# Interface replacements in an antibody Fv against a Rhizobium LprI-like protein

An arginine on a helical surface, met by both antibody chains, marked the modeled binding site on the target, a lysozyme inhibitor LprI-like N-terminal domain-containing protein from Rhizobium. No design was made or assayed, and all structures and outcomes were computed.

Target sequence: MKALTRSSTALAVCLVFATGGTSPAFSKDSDQWEKDWQTCMDKSDGSNAAWGSCGQVWLKREDDKLNATWKVVFEQATGQTKTDLLVEQRLWNTYKEASCQLYANGEWGAERAVLDYVSCRAGVIGKRITDLESYADVFKGN

Starting Fv: VH: EVQLLESGPGLVKPSQTLSLTCTVSGGSISSDDYDWSWIRQHPGKGLEWIGYILDGELINYNPSLKSRVAMSVDTSKNQFSLTLSSVTAADTAVYYCARAEVLYYYLDIWGQGTLVTVSS VL: DIQMTQSPSSLSASVGDRVTIACRASQSVISNLNWYQQKPGKAPKLLIYAASNLHSGVPSRFSGSGSGTDFTLTISSVRPEDFATYFCQQFNGQTATFGQGTKVDIK

Computed backbone of the complex, before any changes:
Amino acid sequence: MKALTRSSTALAVCLVFATGGTSPAFSKDSDQWEKDWQTCMDKSDGSNAAWGSCGQVWLKREDDKLNATWKVVFEQATGQTKTDLLVEQRLWNTYKEASCQLYANGEWGAERAVLDYVSCRAGVIGKRITDLESYADVFKGN
Amino acid sequence: EVQLLESGPGLVKPSQTLSLTCTVSGGSISSDDYDWSWIRQHPGKGLEWIGYILDGELINYNPSLKSRVAMSVDTSKNQFSLTLSSVTAADTAVYYCARAEVLYYYLDIWGQGTLVTVSS
Amino acid sequence: DIQMTQSPSSLSASVGDRVTIACRASQSVISNLNWYQQKPGKAPKLLIYAASNLHSGVPSRFSGSGSGTDFTLTISSVRPEDFATYFCQQFNGQTATFGQGTKVDIK
């Protein structure tokens, strides 16, 4: 049902969220992760430890992007909006720390704990960056 | 290198107001990347969080002290301050100022501490 | 109000020992739990933030683990400079509380 995703944008957006998890179709972060990860892997010795290290490099980069975006948005907020935004970001950080742990819980094998965990966490961070950028646009756009 | 230094009287009489100032050097107190915090340590005991001020206006206090505590920022002097009213001997402690990262609230830079004794 | 309870209150260790310190929150703090080291006459020093993240410049023999209500600080092989008092601290988004401290003494 290819036409449904475009013609019922409000309802299709809800359905897309309900079926969400297809990161490659929606995320330029997924494409960039694959390129950065592959570059790191190509320079590595190919061990599982090196794969883990490559994943951490990508997560660090996404975390740095998040922190930079947050700083810009938080600086622009004033009054009660600044208070509400701070509460939201603190709660979101708590969610981020719990997120994706299902892949790293020992039930999925070492390869998934390295690859799926990193991809999942990077996606969580990427979505938050997008949401924060939307707040910044509202602050600038009046 | 960011450094914090507490200043204020070392001796305060009961029922008076304790006033302390923390001077920040090597960094700006105006940044909203950090909470500016006060912590105290009673003699031979653990640490008690007093509160923080962020961006000159976002304030949270320890609920047990909230009725007696006020904090403020003086950006022109790069300082933040603590007042604690109606002190008793139970307020005798080493008082620390500290900087906390705004999201995780970890206290990454501390002053050296100043002893305040409440005694007649 | 969230209470933080550390155990043990004190312990003795020899150089090279593995040391484990527990911190329990009266309600879930998820991962908002920090660890500090304090030596006599000195201000506390940050070791670990958000349960498991090692602060810059802290030796890798320190590690933190746990989530929810139960947290652990581990020193894998104690060195002479590690004999100190250790504090956990929670942050719930508005207020912070410290544990009562754990003193690590030389055996």
């Amino acid at each position: 049902m290819k036409a449904l995703t475009r013609s019922s944008t409000a309802l299709a957006v809800c359905l897309v969220f309900a079926t969400g998890g297809t990161s490659p179709a929606f995320s330029k972060d997924s494409d960039q992760w694959e390129k950065d990860w592959q570059t790191c892997m190509d320079k590595s010795d190919g061990s599982n430890a090196a794969w883990g290290s490559c994943g951490q490099v990508w997560l660090k980069r996404e975390d740095d992007k998040l922190n930079a975006t947050w700083k810009v948005v938080f600086e622009q907020a004033t009054g009660q909006t600044k208070t509400d935004l701070l509460v939201e970001q603190r709660l979101w950080n708590t969610y981020k720390e719990a997120s994706c742990q299902l892949y790293a819980n020992g039930e999925w094998g070492a390869e998934r704990a390295v690859l799926d965990y990193v991809s999942c966490r990077a996606g969580v961070i990427g979505k938050r960056i997008t949401d924060l950028e939307s707040y910044a646009d509202v602050f600038k756009g009046n | 290198e960011v450094q914090l230094l507490e200043s204020g009287p070392g001796l305060v009489k009961p029922s008076q107001t304790l006033s302390l100032t923390c001077t920040v050097s090597g960094g700006s107190i105006s940044s909203d990347d950090y909470d500016w915090s006060w912590i105290r340590q009673h003699p031979g005991k653990g640490l008690e969080w007093i509160g923080y001020i962020l961006d000159g206006e976002l304030i949270n206090y320890n609920p047990s002290l909230k009725s007696r505590v006020a904090m403020s920022v003086d950006t022109s002097k790069n300082q933040f301050s603590l007042t604690l009213s109606s002190v008793t001997a139970a307020d005798t402690a080493v008082y620390y100022c500290a900087r906390a990262e705004v999201l995780y609230y970890y206290l990454d830079i501390w002053g050296q501490g100043t002893l305040v004794t409440v005694s007649s | 109000d969230i209470q933080m309870t550390q155990s043990p209150s004190s312990l003795s260790a020899s150089v090279g020992d593995r040391v484990t310190i527990a911190c329990r929150a009266s309600q879930s703090v998820i991962s908002n739990l920090n660890w500090y080291q304090q030596k006599p006459g000195k201000a506390p020093k940050l070791l670990i933030y958000a349960a498991s993240n090692l602060h810059s410049g802290v030796p890798s023999r320190f590690s933190g683990s746990g989530s929810g209500t139960d947290f652990t600080l581990t020193i894998s092989s104690v060195r002479p400079e590690d004999f100190a008092t250790y504090f956990c601290q929670q942050f719930n988004g508005q207020t912070a509380t410290f544990g009562q401290g754990t003193k690590v003494d030389i055996k």

Numbering runs sequentially along each chain. Binder residues are marked HC (heavy chain) or LC (light chain), and unmarked residues belong to the target. Each trial was built on and compared with the best design so far, called the parent.

## 1. HC D35L, HC L54I, HC L103N and LC F91I

HC Asp35 formed a salt bridge with Arg90, against which LC Phe91 rested. HC Leu54 contacted Phe74, and HC Leu103 lay against Trp70 and Gln89. The variant was predicted to be a much worse binder than the parent, and no reliable complex emerged. Removing the arginine's counter-charge and making a hydrophobic contact polar could both have contributed.

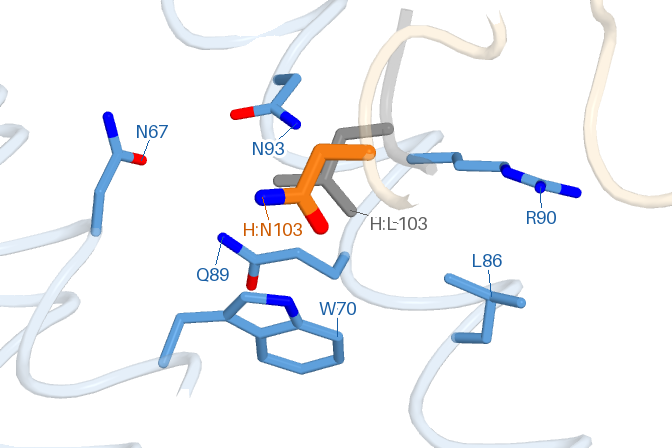
HC L103N near Trp70, Gln89 and Arg90, with the old side chain gray, the new one orange and target residues blue. Throughout, dashed lines are the polar contacts of just the one model drawn; the discussion ignores those that don't recur across predictions.

## 2. HC D33E, HC L58Q, HC Y104A and LC F91W

HC Asp33 paired with Lys71, HC Leu58 grazed Thr83 and Leu86, HC Tyr104 hydrogen-bonded to Lys96 and Glu97, and LC Phe91 contacted Arg90. Modeling suggested that, upon these replacements, the binder lost affinity.

HC Gln58 gained a hydrogen bond to Thr83, and LC Trp91 stayed against Arg90. However, the Lys71 salt bridge, the tyrosine's hydrogen bonds and a backbone bond from LC Gly93 to Arg90 disappeared, probably outweighing the gains.

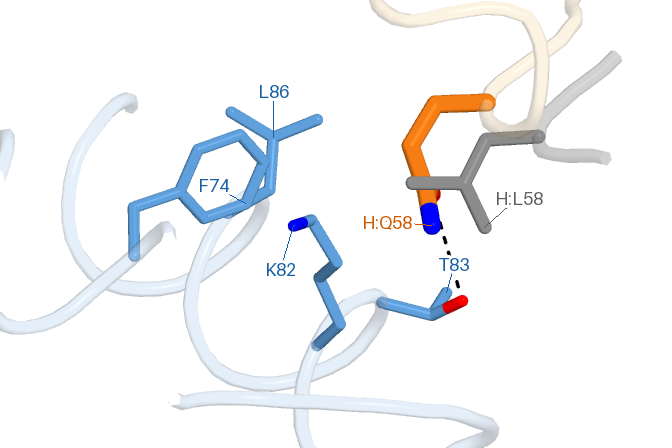
HC L58Q near Lys82, Thr83 and Leu86.

## 3. HC Y52R and LC F91I

HC Tyr52 hydrogen-bonded to Arg90, and LC Phe91 leaned on the same residue. This pair, compared with the parent, was predicted to reduce affinity sharply. The Fv could not be placed with confidence, possibly because the added positive charge repelled Arg90.

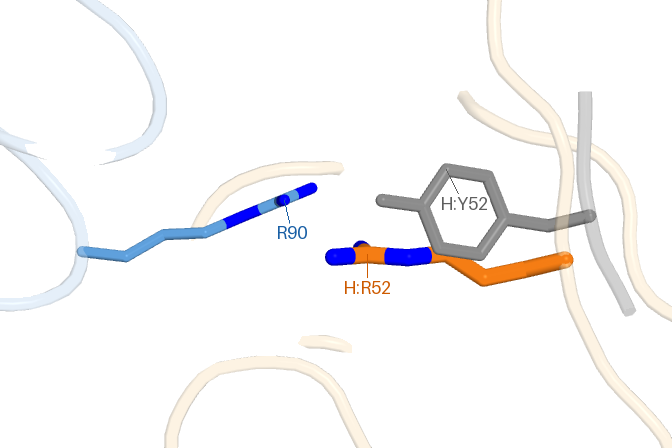
HC Y52R beside Arg90.

## 4. HC D33E, HC D55E, HC L103S and LC I30L

HC Asp33 paired with Lys71, HC Asp55 contacted Lys82, HC Leu103 met Trp70 and Gln89, and LC Ile30 touched Thr94. After these replacements, the predicted affinity was far lower, with no dependable binding geometry. Serine in place of leucine was the largest chemical change and may have left Trp70 uncovered, but it was not tested alone.

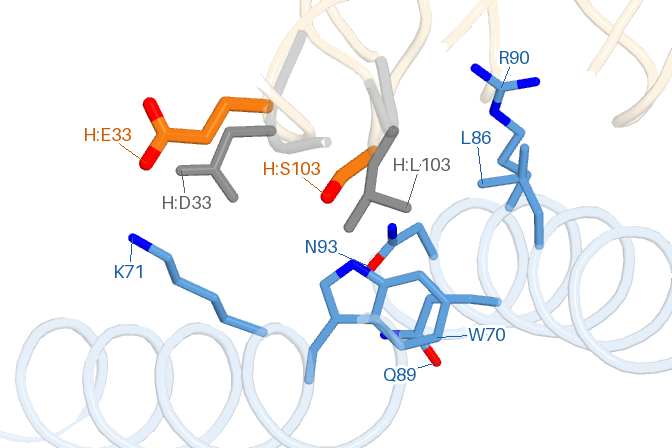
HC L103S and HC D33E near Trp70, Lys71 and Gln89.

## 5. HC V102E and HC L103Y

HC Val102 hydrogen-bonded to Arg90 through its backbone, while HC Leu103 sat against Trp70 and Gln89. In the variant, the modeled association was much weaker than in the parent, and the Fv's position was unresolved. A new charge beside a bulkier ring may not have fitted this part of the site.

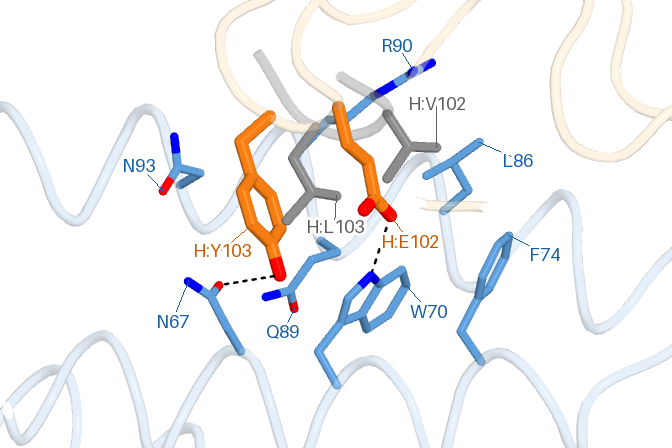
HC L103Y and HC V102E near Trp70, Gln89 and Arg90.

## 6. LC S31T and LC Q94E

LC Ser31 rested against Glu97, and LC Gln94 had no persistent target contact. Following these replacements, the complex showed improved predicted binding, and the variant became the parent.

LC Thr31 only brushed Glu97, and LC Glu94 remained out of contact. Elsewhere, HC Leu103 and HC Tyr104 settled against Asn93, and the tyrosine also against Glu97, suggesting an indirect benefit through a closer fit of HC CDR3.

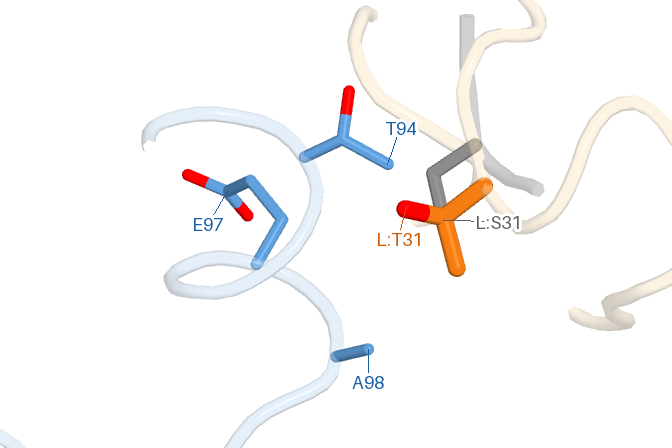
LC S31T near Thr94, Glu97 and Ala98.

## 7. HC D32E and HC Y105Q

HC Asp32 contacted Phe74 and formed a salt bridge with Lys82, whereas HC Tyr105 made no stable contact. The variant was predicted to be about as good a binder as the parent, which was retained. The longer HC Glu32 kept both interactions and reached Glu75, while HC Gln105 skimmed Arg90. These additions apparently brought little net benefit.

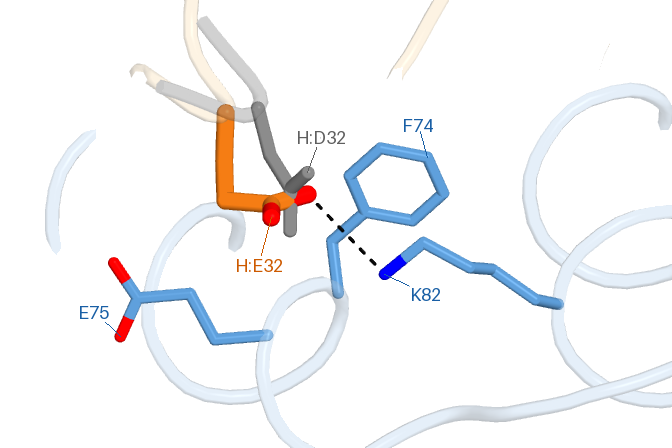
HC D32E near Phe74, Glu75 and Lys82.

## 8. HC D32E, HC L58I, HC Y105Q and LC F91L

The previous pair was combined with replacements of HC Leu58, which grazed Thr83 and Leu86, and LC Phe91, which contacted Arg90. Modeling suggested that the binder gained affinity, and all four replacements were carried forward.

HC Glu32 behaved as before, HC Ile58 nestled against Lys82 and Leu86, and HC Glu57 gained a hydrogen bond to the Gly79 backbone. LC Leu91 withdrew from Arg90 as HC Gln105 closed on it. The comparison with trial 7 pointed to HC L58I, LC F91L or both, perhaps because the smaller leucine made room for the glutamine.

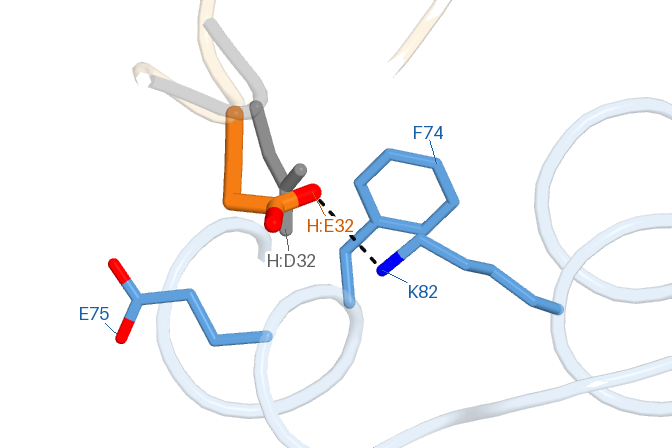
HC D32E with Phe74, Glu75 and Lys82.

## 9. HC L54T and HC E57P

HC Leu54 lay against Phe74 and Leu86, and HC Glu57 hydrogen-bonded to the Gly79 backbone. These replacements were predicted to reduce affinity greatly. HC Thr54 lost contact, HC Pro57 made only glancing ones, and HC Asp55 and HC Ile58 left Lys82. Threonine probably covered the hydrophobic patch poorly, and proline may have distorted the loop.

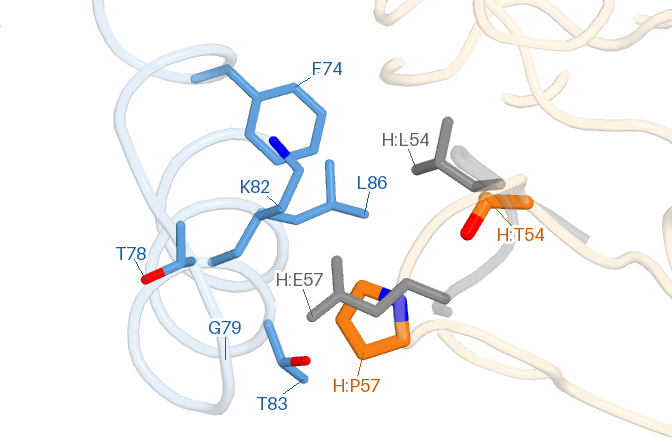
HC E57P and HC L54T near Phe74, Gly79, Lys82 and Leu86.

## 10. HC Y104S and HC Q105Y

HC Tyr104 lay along Asn93 and Glu97 and hydrogen-bonded to Lys96 and Glu97, while HC Gln105 contacted Arg90. After these replacements, the expected affinity was much lower.

HC Ser104 bonded only to Asn93, its hydroxyl presumably unable to reach the tyrosine's partners. The restored HC Tyr105 scarcely met Arg90. HC Glu32 also lost Phe74 and Lys82, suggesting a wider shift of the Fv.

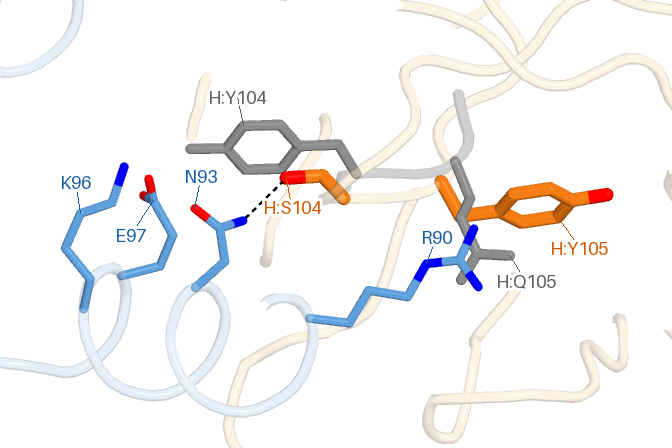
HC Y104S and HC Q105Y near Arg90, Asn93, Lys96 and Glu97.

## 11. HC L54A and LC A50G

HC Leu54 covered Phe74 and Leu86, and LC Ala50 touched Glu97. In the variant, the computed association was far weaker than in the parent. HC Ala54 retained only a faint contact with Leu86, LC Gly50 had none, and the HC Glu57 bond to Gly79 vanished. Both truncations removed nonpolar surface, so either could have been responsible.

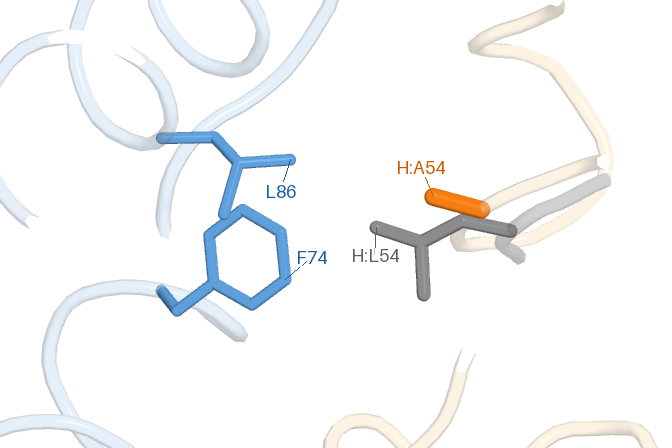
HC L54A near Phe74 and Leu86.

## 12. HC D35E and HC D55E

HC Asp35 and HC Asp55 formed salt bridges with Arg90 and Lys82, respectively. Following these replacements, the complex showed essentially unchanged predicted binding, and the parent was kept. HC Glu35 preserved its bridge, but HC Glu55 hardly reached Lys82. Arg90 thus seemed to accept either acid, and the bridge from HC position 55 appeared dispensable.

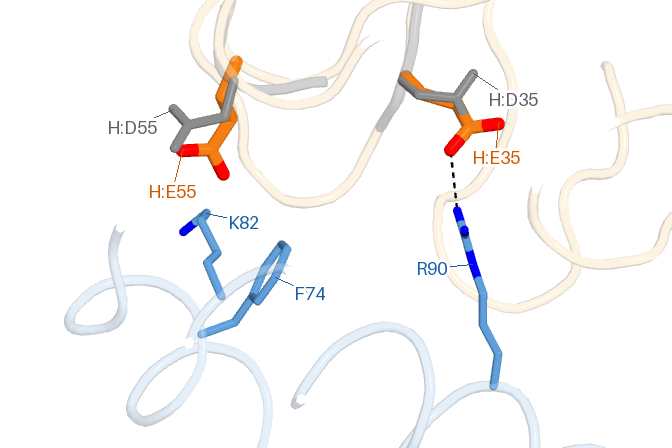
HC D55E and HC D35E near Phe74, Lys82 and Arg90.

## 13. HC Y52R and HC Y104F

The hydroxyl-bearing HC Tyr52 and HC Tyr104 made hydrogen bonds, the first to Arg90 and the second to Lys96 and Glu97. The variant was predicted to be a far worse binder than the parent and gave no trustworthy complex. Phenylalanine lacks the hydroxyl, but HC Y52R had accompanied the same result in trial 3, so the cost of that loss remained uncertain.

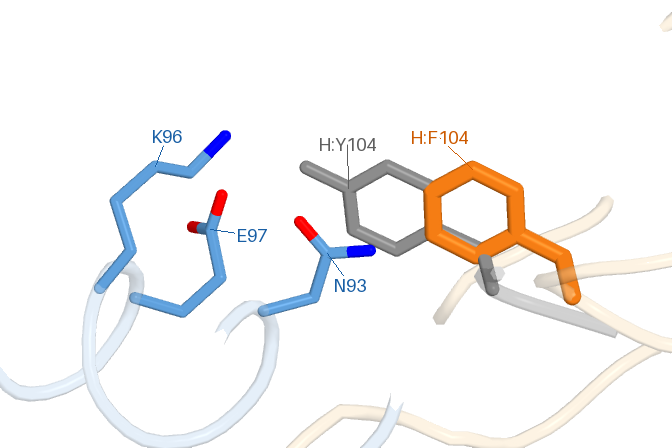
HC Y104F near Asn93, Lys96 and Glu97.

## 14. HC D55N and LC L91S

HC Asp55 formed a salt bridge with Lys82, and LC Leu91 had no lasting target contact. Modeling suggested that the binder gained affinity, and the variant became the parent. Neither new residue engaged the target steadily, and HC Glu32, HC Glu57 and HC Ile58 lost contacts with Glu75, Gly79 and Lys82, respectively. The contacts did not explain the gain.

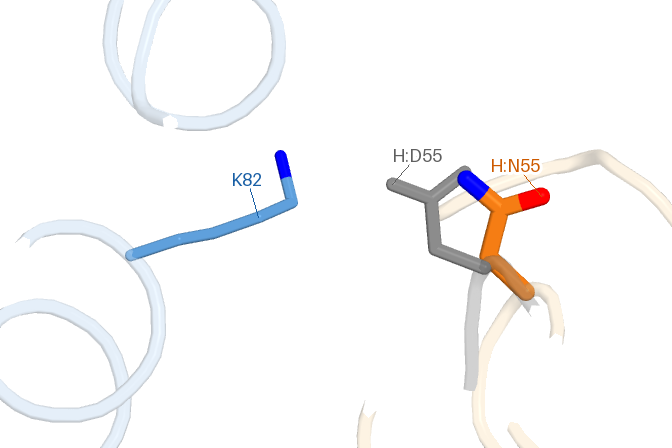
HC D55N beside Lys82.

## 15. HC I58L and LC N32H

HC Ile58 lightly touched Thr83 and Leu86, and LC Asn32 hydrogen-bonded to Thr94. This pair was predicted to reduce affinity substantially.

HC Leu58 rested on Thr83, and LC His32 kept the Thr94 bond. Elsewhere, HC Asp33 lost its Lys71 salt bridge, HC Leu54 left Phe74, and HC Tyr104 lost its hydrogen bond to Glu97. Either change of shape may have displaced the Fv.

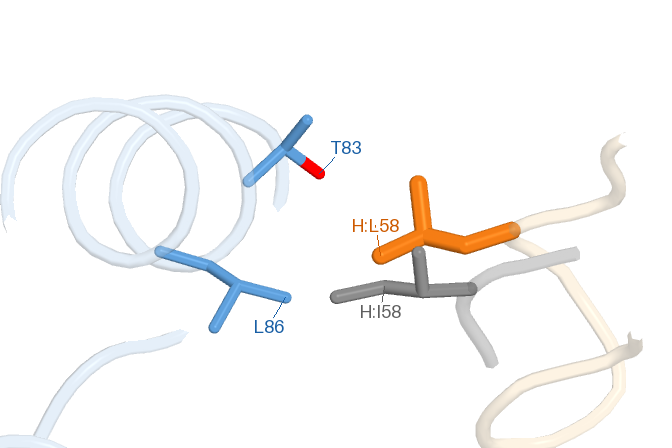
HC I58L near Thr83 and Leu86.

## The final design and what the predictions favored

The trial 14 variant was the best overall, carrying HC D32E, D55N, L58I and Y105Q with LC S31T, F91S and Q94E. Its predicted binding was far better than that of the starting Fv, although the interface was modeled with only moderate confidence.

Final Fv: VH: EVQLLESGPGLVKPSQTLSLTCTVSGGSISSEDYDWSWIRQHPGKGLEWIGYILNGEIINYNPSLKSRVAMSVDTSKNQFSLTLSSVTAADTAVYYCARAEVLYQYLDIWGQGTLVTVSS VL: DIQMTQSPSSLSASVGDRVTIACRASQSVITNLNWYQQKPGKAPKLLIYAASNLHSGVPSRFSGSGSGTDFTLTISSVRPEDFATYFCQQSNGETATFGQGTKVDIK

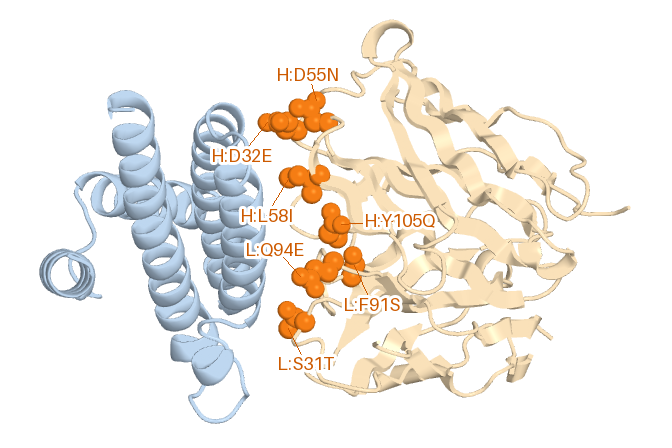
The final complex, with the target pale blue, the binder pale orange and side chains differing from the start as orange spheres.

Because replacements always came in groups, preferences at single positions remained inferences. Around Arg90, the predictions favored an acid at HC 35, tyrosine at HC 52, and backbone hydrogen bonds from HC Val102 and LC Gly93. Glutamine at HC 105 suited this region alongside leucine or serine at LC 91, where an aromatic ring was unnecessary.

On the flanks, they favored leucine at HC 54 against Phe74 and at HC 103 against Trp70 and Gln89. Tyrosine at HC 104 supplied both a ring for Asn93 and a hydroxyl for Lys96 and Glu97. The best design also held Lys71 with aspartate at HC 33, Lys82 with an acid at HC 32, and Thr94 with LC Ile30 and LC Asn32, while HC 55 needed no charge.

The predictions argued against placing positive charge beside Arg90, shortening HC Tyr104, or exchanging the leucines at HC 54 and HC 103 for small or polar residues.